# Designing a minibinder against RsfS

The target is RsfS, a ribosomal silencing factor from Burkholderiales. The binding site spans a largely hydrophobic strand surface and the helices beside it, bordered by acidic loops.

Target sequence: MSRKPNTLDLAKLEAIIIDALDDMKAQDITVLNTESLTDEFDRVIIASATSNRQTRGAANNVHEKVKENGGDVLSTEGEDTGEWVLVDCGDIVVHIMQAQIRAYYNLEELWDPSR

The starting binder has 69 residues in three helices and their loops: MSEEIFKKLLKLIKEGKNKASNKGIAQVLAVFLYSYLKKHGKYDVSEEEIDLLKKLAEERAEKKERKRR

Predicted starting complex, target first:
Amino acid sequence: MSRKPNTLDLAKLEAIIIDALDDMKAQDITVLNTESLTDEFDRVIIASATSNRQTRGAANNVHEKVKENGGDVLSTEGEDTGEWVLVDCGDIVVHIMQAQIRAYYNLEELWDPSR
Amino acid sequence: MSEEIFKKLLKLIKEGKNKASNKGIAQVLAVFLYSYLKKHGKYDVSEEEIDLLKKLAEERAEKKERKRR
Repeated sequence: MSRKPNTLDLAKLEAIIIDALDDMKAQDITVLNTESLTDEFDRVIIASATSNRQTRGAANNVHEKVKENGGDVLSTEGEDTGEWVLVDCGDIVVHIMQAQIRAYYNLEELWDPSR
Repeated sequence: MSEEIFKKLLKLIKEGKNKASNKGIAQVLAVFLYSYLKKHGKYDVSEEEIDLLKKLAEERAEKKERKRR
């Protein structure tokens, strides 16, 4: 077994990400369980920001806090525009979006099996 | 999954696959859409669109493997 002791479990990784988003004042933080939809990750976290700067800042703080706590970040995407930034933390994928972009794509319905 | 949302995201993936700033987003979305199609077999999706989703999902899986080294 090659799993390392300092690999974050899912609940701890989720809490770190939520705290990092909250620190940067991201709004409407929603956690969706995707285990029934795919084997490639277990959670999606979606948060709203009001500006390109806040989107980038929140994404950077998520990246930094996950790394500081022993997690891995596979990639960060969309930073050049700041309208939609994705932080891929492996088992959890984080979407930080300006509210109008979030409303247009309605990603929650994609990952919400109850709707 | 709503068919309207599925088709909207598929369009985003098709438009974003050639733009560096959107490719990672397209890859993650492709994981979901491809996984959904494999499990449910719903919606009229062309063979070319299925191949695109598969390719993008595989690119994300390869990225995950490289980071674990």

All structures and binding changes here come from computer prediction, and none is measured experimentally.

Initially, binder helix 1 lies against target Y105 and L110, helix 2 covers target F41, W84 and L86, and helix 3 reaches target L74 and D88. Each mutant is made from, and compared with, the working design, meaning the best so far. Replacements carry forward only when the prediction improves.

## K39L

Q: Binder K39, on helix 2, hydrogen-bonds to the backbone of target S36. What does leucine do here?

A: Predicted binding is unchanged. Leucine loses the bond and only grazes target L37, suggesting that the bond contributes little.

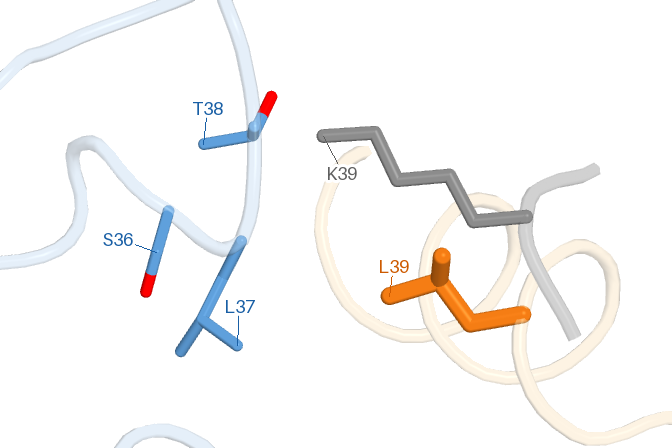
K39L beside target S36, L37 and T38, with the old side chain gray, the new one orange and target residues blue. The close-ups each come from a single predicted structure, whose polar contacts are dashed; the description keeps to bonds found in a majority of the models.

## F32L

Q: Binder F32, on helix 2, contacts target T34, L37, T38, F41, V44, L110 and W111. How does leucine compare?

A: The mutant is predicted to bind more tightly and becomes the working design. L32 keeps only target F41, L110 and W111, while binder L29 shifts from target W111 to W84 and binder S35 meets target L37. A less bulky hydrophobic side chain may let the helix settle better.

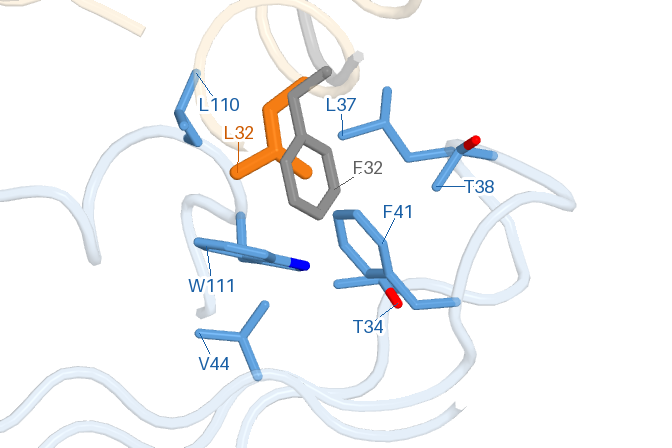
F32L among target L37, F41, L110 and W111.

## I25Y and K64P

Q: Binder I25 rests on target W84 and L86. Binder K64 touches target L74, bonds to the E40 backbone and pairs with D91. What follows from tyrosine and proline?

A: The modelled interface deteriorates sharply. Y25 adds target E77, G78 and a bond to the W84 backbone, but P64 makes no lasting contact. Proline removes a salt bridge and may distort helix 3, though tyrosine's bulk could also be responsible.

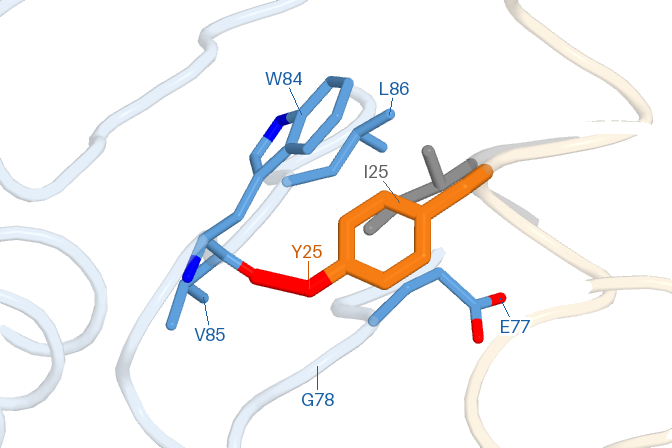
I25Y with target E77, G78, W84 and L86.

## S21D

Q: Binder loop residue S21 shares a backbone hydrogen bond with target G78 and also bonds to D80. How does aspartate fare?

A: It is predicted to be neutral. D21 adds bonds to the target backbone from G78 to D80, perhaps offset by repulsion from D80's negative charge.

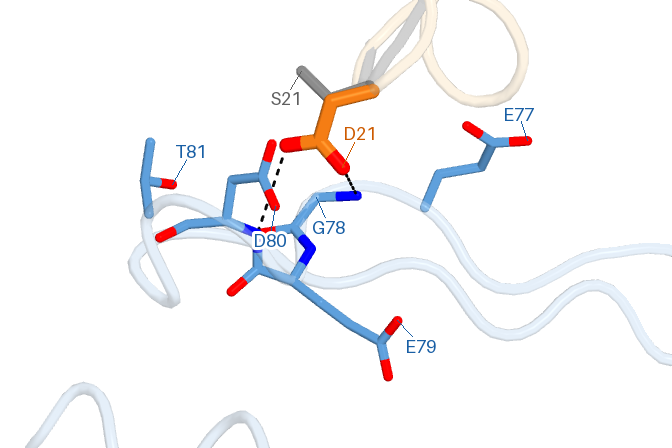
S21D beside target G78, E79 and D80.

## I5N and R69Q

Q: Binder I5, on helix 1, lies against target N106 and E109, while the terminal R69 has no stable partner. What do asparagine and glutamine bring?

A: Predicted binding is improved, and both replacements are kept. N5 hydrogen-bonds to target E109 and the backbone of Y105 and N106, whereas Q69 merely brushes target K4. An amide plausibly suits this polar edge better than isoleucine, although neither replacement is tested alone.

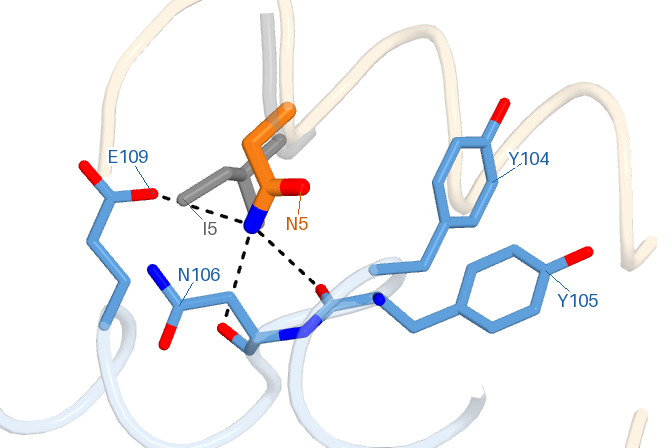
I5N with target Y105, N106 and E109.

## S35A and Y36A

Q: On helix 2, binder S35 touches target L37 and bonds to its backbone, and binder Y36 leans on target L110. What if both become alanine?

A: The mutant is about level by the score. A35 still meets target L37, while A36 hardly reaches L110, so the hydroxyl and ring both seem dispensable.

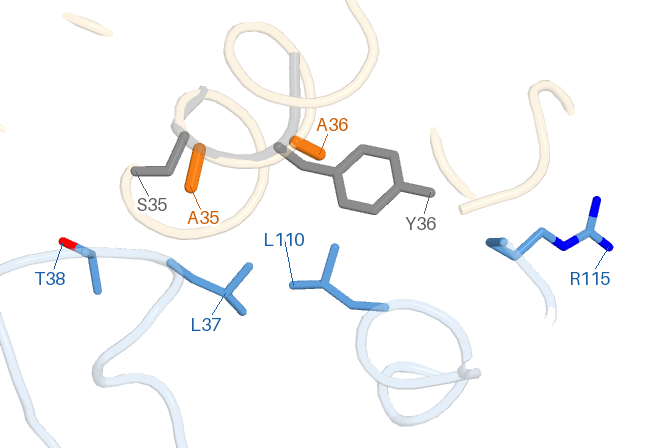
S35A and Y36A near target L37 and L110.

## A20R and K63Q

Q: Binder loop residue A20 has no steady contact, and K63 on helix 3 touches target L74. How do arginine and glutamine perform?

A: Predicted binding stays much the same. R20 skims target E77 and Q63 skims L74 and S75, probably too lightly to matter.

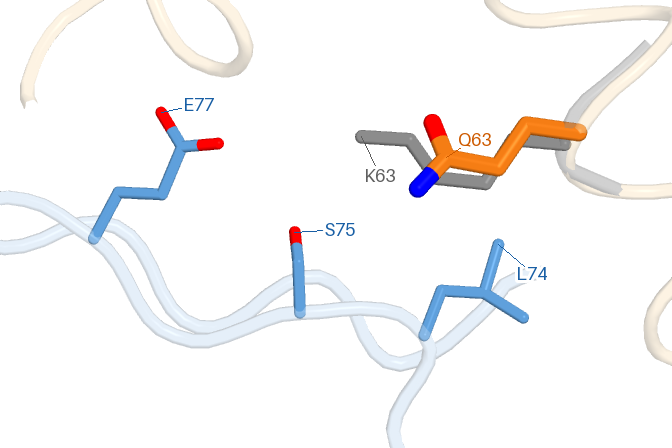
K63Q with target L74, S75 and E77.

## S21D

Q: Binder S21 now holds only its backbone bond to target G78. What does aspartate do in this setting?

A: The replacement is again predicted to be neutral. D21 gains contact with target G78 and D80, including a bond to the D80 backbone, but the neighbouring like charges may cancel the benefit.

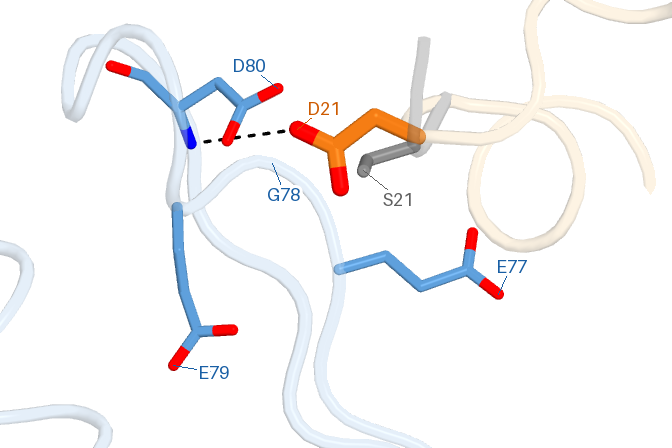
S21D near target G78 and D80.

## I25M and V31A

Q: On helix 2, binder I25 contacts target W84 and L86, and binder V31 contacts target T38, E40 and F41. What happens with methionine and alanine?

A: The mutant is predicted to bind more weakly. M25 adds target E77, A31 retains only E40, and binder N5 loses its bonds to the target backbone. Lost packing at position 31 is a plausible cause, but methionine may contribute.

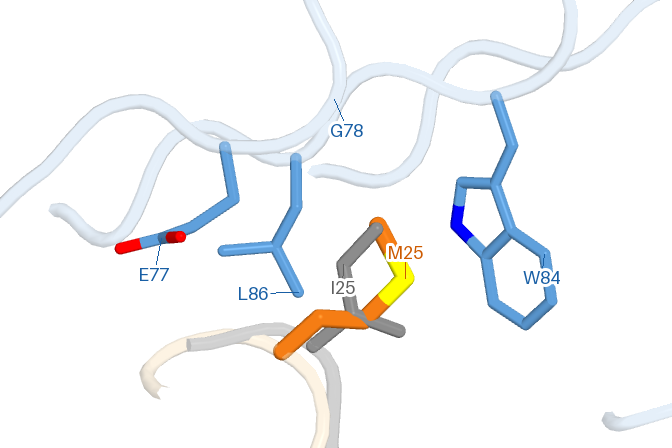
I25M against target E77, W84 and L86.

## L12A and G16F

Q: On helix 1, binder L12 touches target W84 and Y105, while binder G16 has no regular partner. What comes of alanine and phenylalanine?

A: The modelled interface improves, and the pair joins the working design. A12 keeps target Y105, and F16 takes over W84. The replacements may cooperate, with alanine making room for an aromatic ring against the tryptophan.

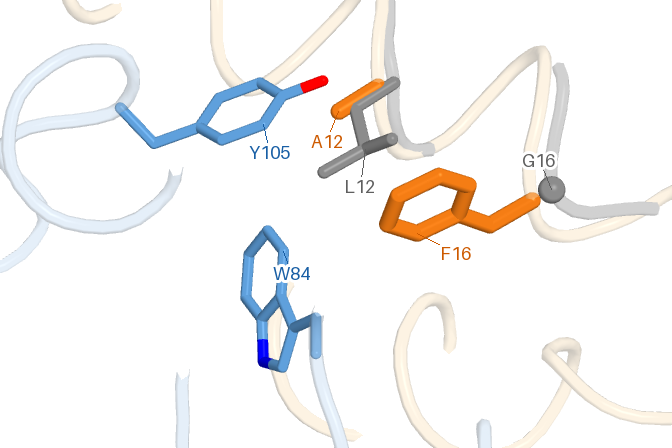
L12A and G16F with target W84 and Y105.

## I50L

Q: Binder I50, on helix 3, makes no sustained target contact. Does leucine alter the prediction?

A: Predicted binding is unchanged, probably because the similar L50 also stays off the interface.

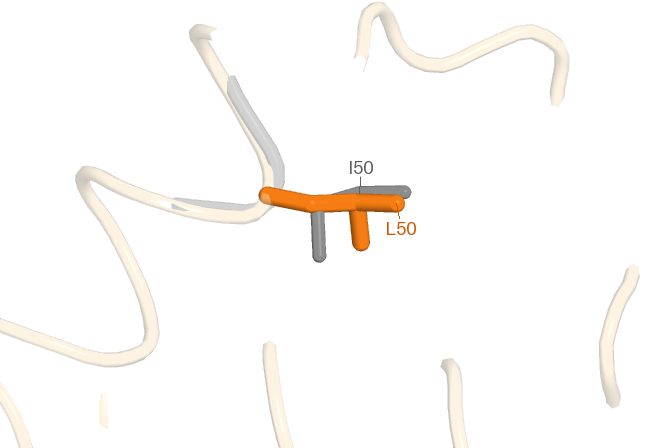
I50L, with no target residue near enough to draw.

## S21D and S35A

Q: Binder S21 bonds to target G78 and D80, and binder S35 touches target L37. How do aspartate and alanine fare together?

A: The combination is predicted to be neutral. A35 preserves the contact with target L37, while D21 again appears to trade extra backbone bonds against repulsion.

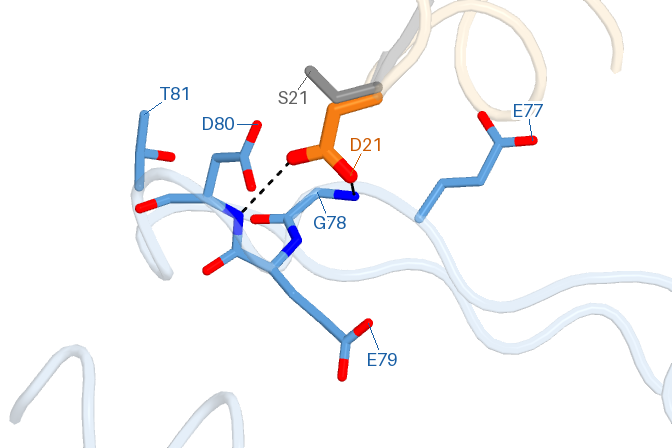
S21D alongside target E77 through T81.

## L32R and R60N

Q: Binder L32 sits against target F41, L110 and W111. On helix 3, binder R60 pairs with target D88 and bonds to the E40 and G90 backbones. What do arginine and asparagine do?

A: Predicted binding is greatly reduced. R32 loses target F41, though it reaches L37 and bonds to the L110 backbone, and N60 only grazes E40. Placing a charge in a hydrophobic patch and removing R60's polar network could each be costly, and this mutant cannot separate them.

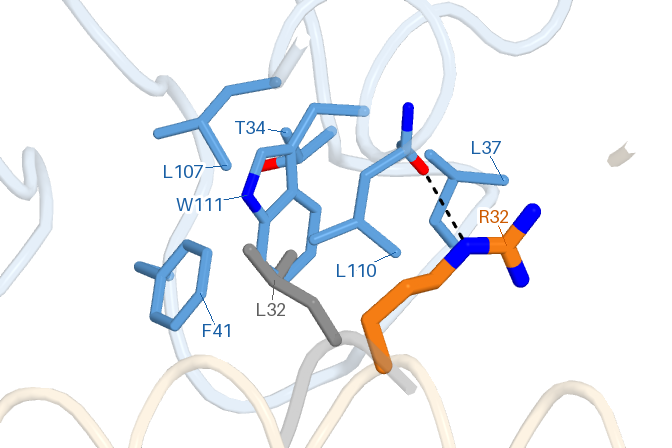
L32R among target L37, F41, L110 and W111.

## S21D

Q: Binder S21 still bonds to target G78 and D80. What does aspartate alone do in the current working design?

A: The score shows no real difference. The added backbone bonds return, as does the possible repulsion from target D80.

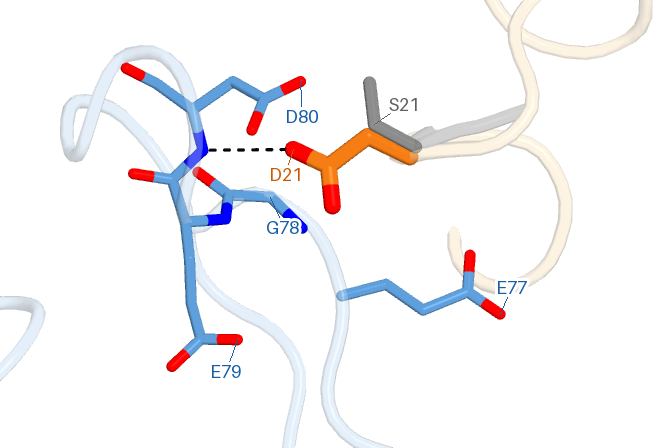
S21D facing target G78, E79 and D80.

## K55R

Q: Binder K55, on helix 3, lacks a steady target partner. How does arginine compare?

A: It is predicted to bind about equally well. R55 keeps the charge and finds no partner either, which likely explains the result.

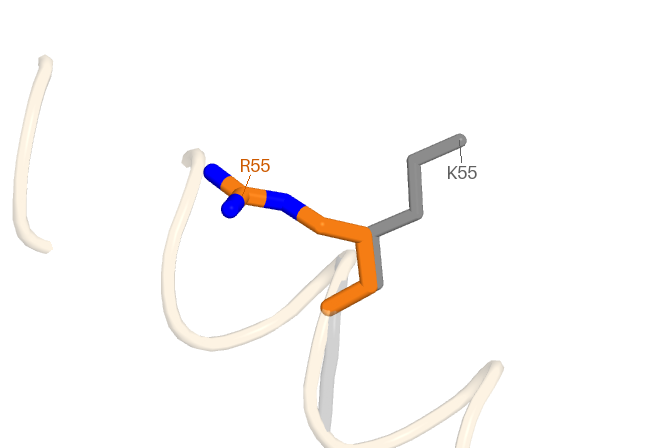
K55R, with no target residue within drawing range.

## Y36A

Q: Binder Y36 now rests on target L37 and L110. What happens with alanine alone?

A: Predicted binding holds steady. A36 scarcely meets target L110, and binder S35 regains its bond to the target L37 backbone. The ring's packing appears to add little.

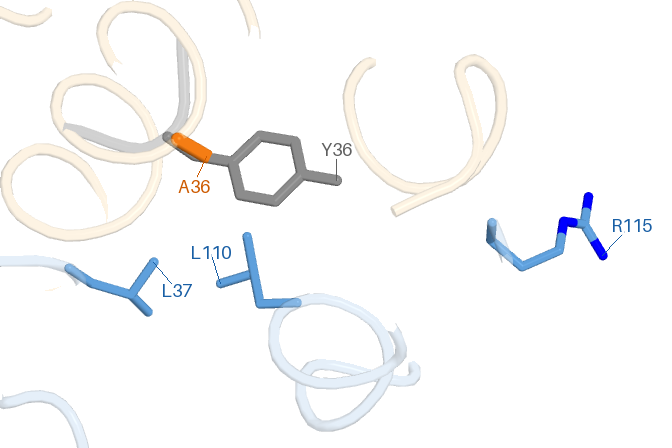
Y36A near target L37, L110 and R115.

## S21D and V28A

Q: Binder S21 bonds to target G78 and D80, while V28 on helix 2 contacts target F41, L86 and V93. What follows from aspartate and alanine?

A: The pair is predicted to be neutral. D21 behaves as before, and A28 keeps only faint contact with valine's partners. The contacts do not explain why this lost packing is tolerated.

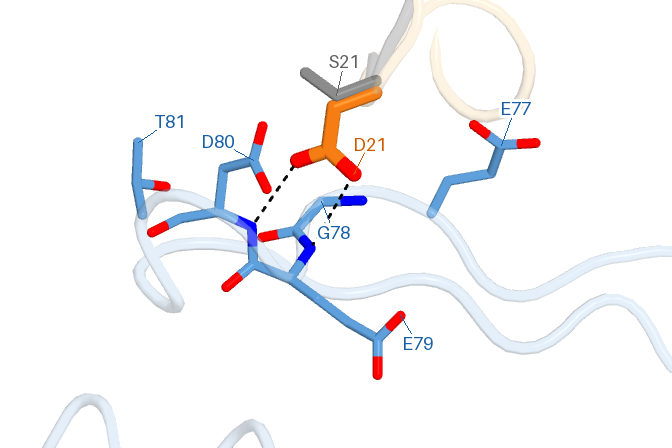
S21D next to target G78, D80 and T81.

## A20P and S21D

Q: Binder A20 now brushes target E77, and its neighbour S21 bonds to target G78 and D80. How does the loop take proline and aspartate?

A: Predicted binding is essentially unchanged. P20 touches target E77 just as lightly, and D21's extra bonds may again be balanced by repulsion.

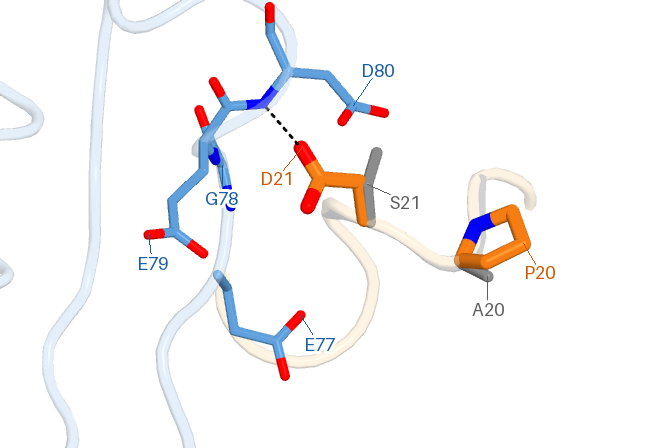
A20P and S21D beside target E77 through D80.

## A20P

Q: Binder A20 has only its glancing contact with target E77. What does proline do by itself?

A: The mutant is comparable by the score. P20 keeps that slight contact, suggesting that this loop tolerates a more rigid residue.

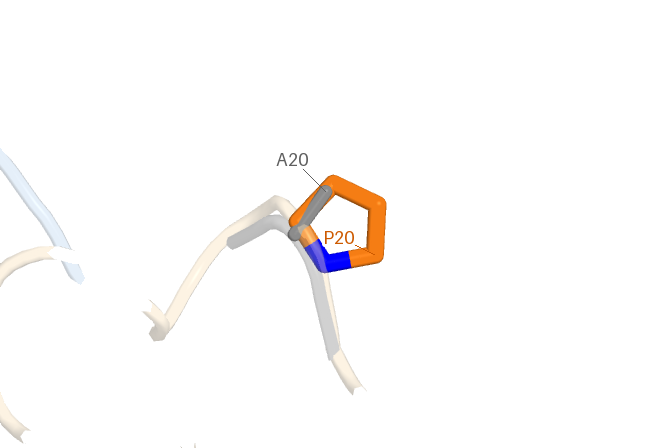
A20P, with no target residue close enough to show.

## The final design

The best design carries I5N, L12A, G16F, F32L and R69Q. It is far superior to the start by the score, and its interface is predicted with confidence.

Final sequence: MSEENFKKLLKAIKEFKNKASNKGIAQVLAVLLYSYLKKHGKYDVSEEEIDLLKKLAEERAEKKERKRQ

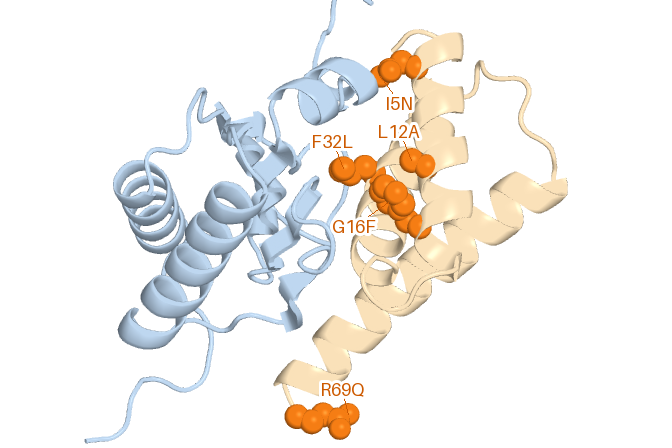
The final complex, with the target pale blue, the binder pale orange and side chains that differ from the start as orange spheres.

## What RsfS wants from a binder

The predictions favor a hydrophobic centre on helix 2. Leucine at binder position 32, against target F41, L110 and W111, is the only replacement predicted to be beneficial in isolation. Binder I25 and V31 are best retained, while positions 28, 35 and 36 tolerate alanine.

On helix 1, the favored design has an amide at position 5 to bond with target E109 and the nearby backbone, and a small residue at 12 paired with an aromatic at 16 against target W84. On helix 3, it keeps the positive R60 and K64 opposite target D88 and D91.

The predictions caution against arginine at binder position 32, proline at 64, tyrosine or methionine at 25, and shorter side chains at 31 or 60, though each warning comes from a paired replacement. Extra hydrogen bonds from an aspartate placed beside target D80 bring no predicted gain.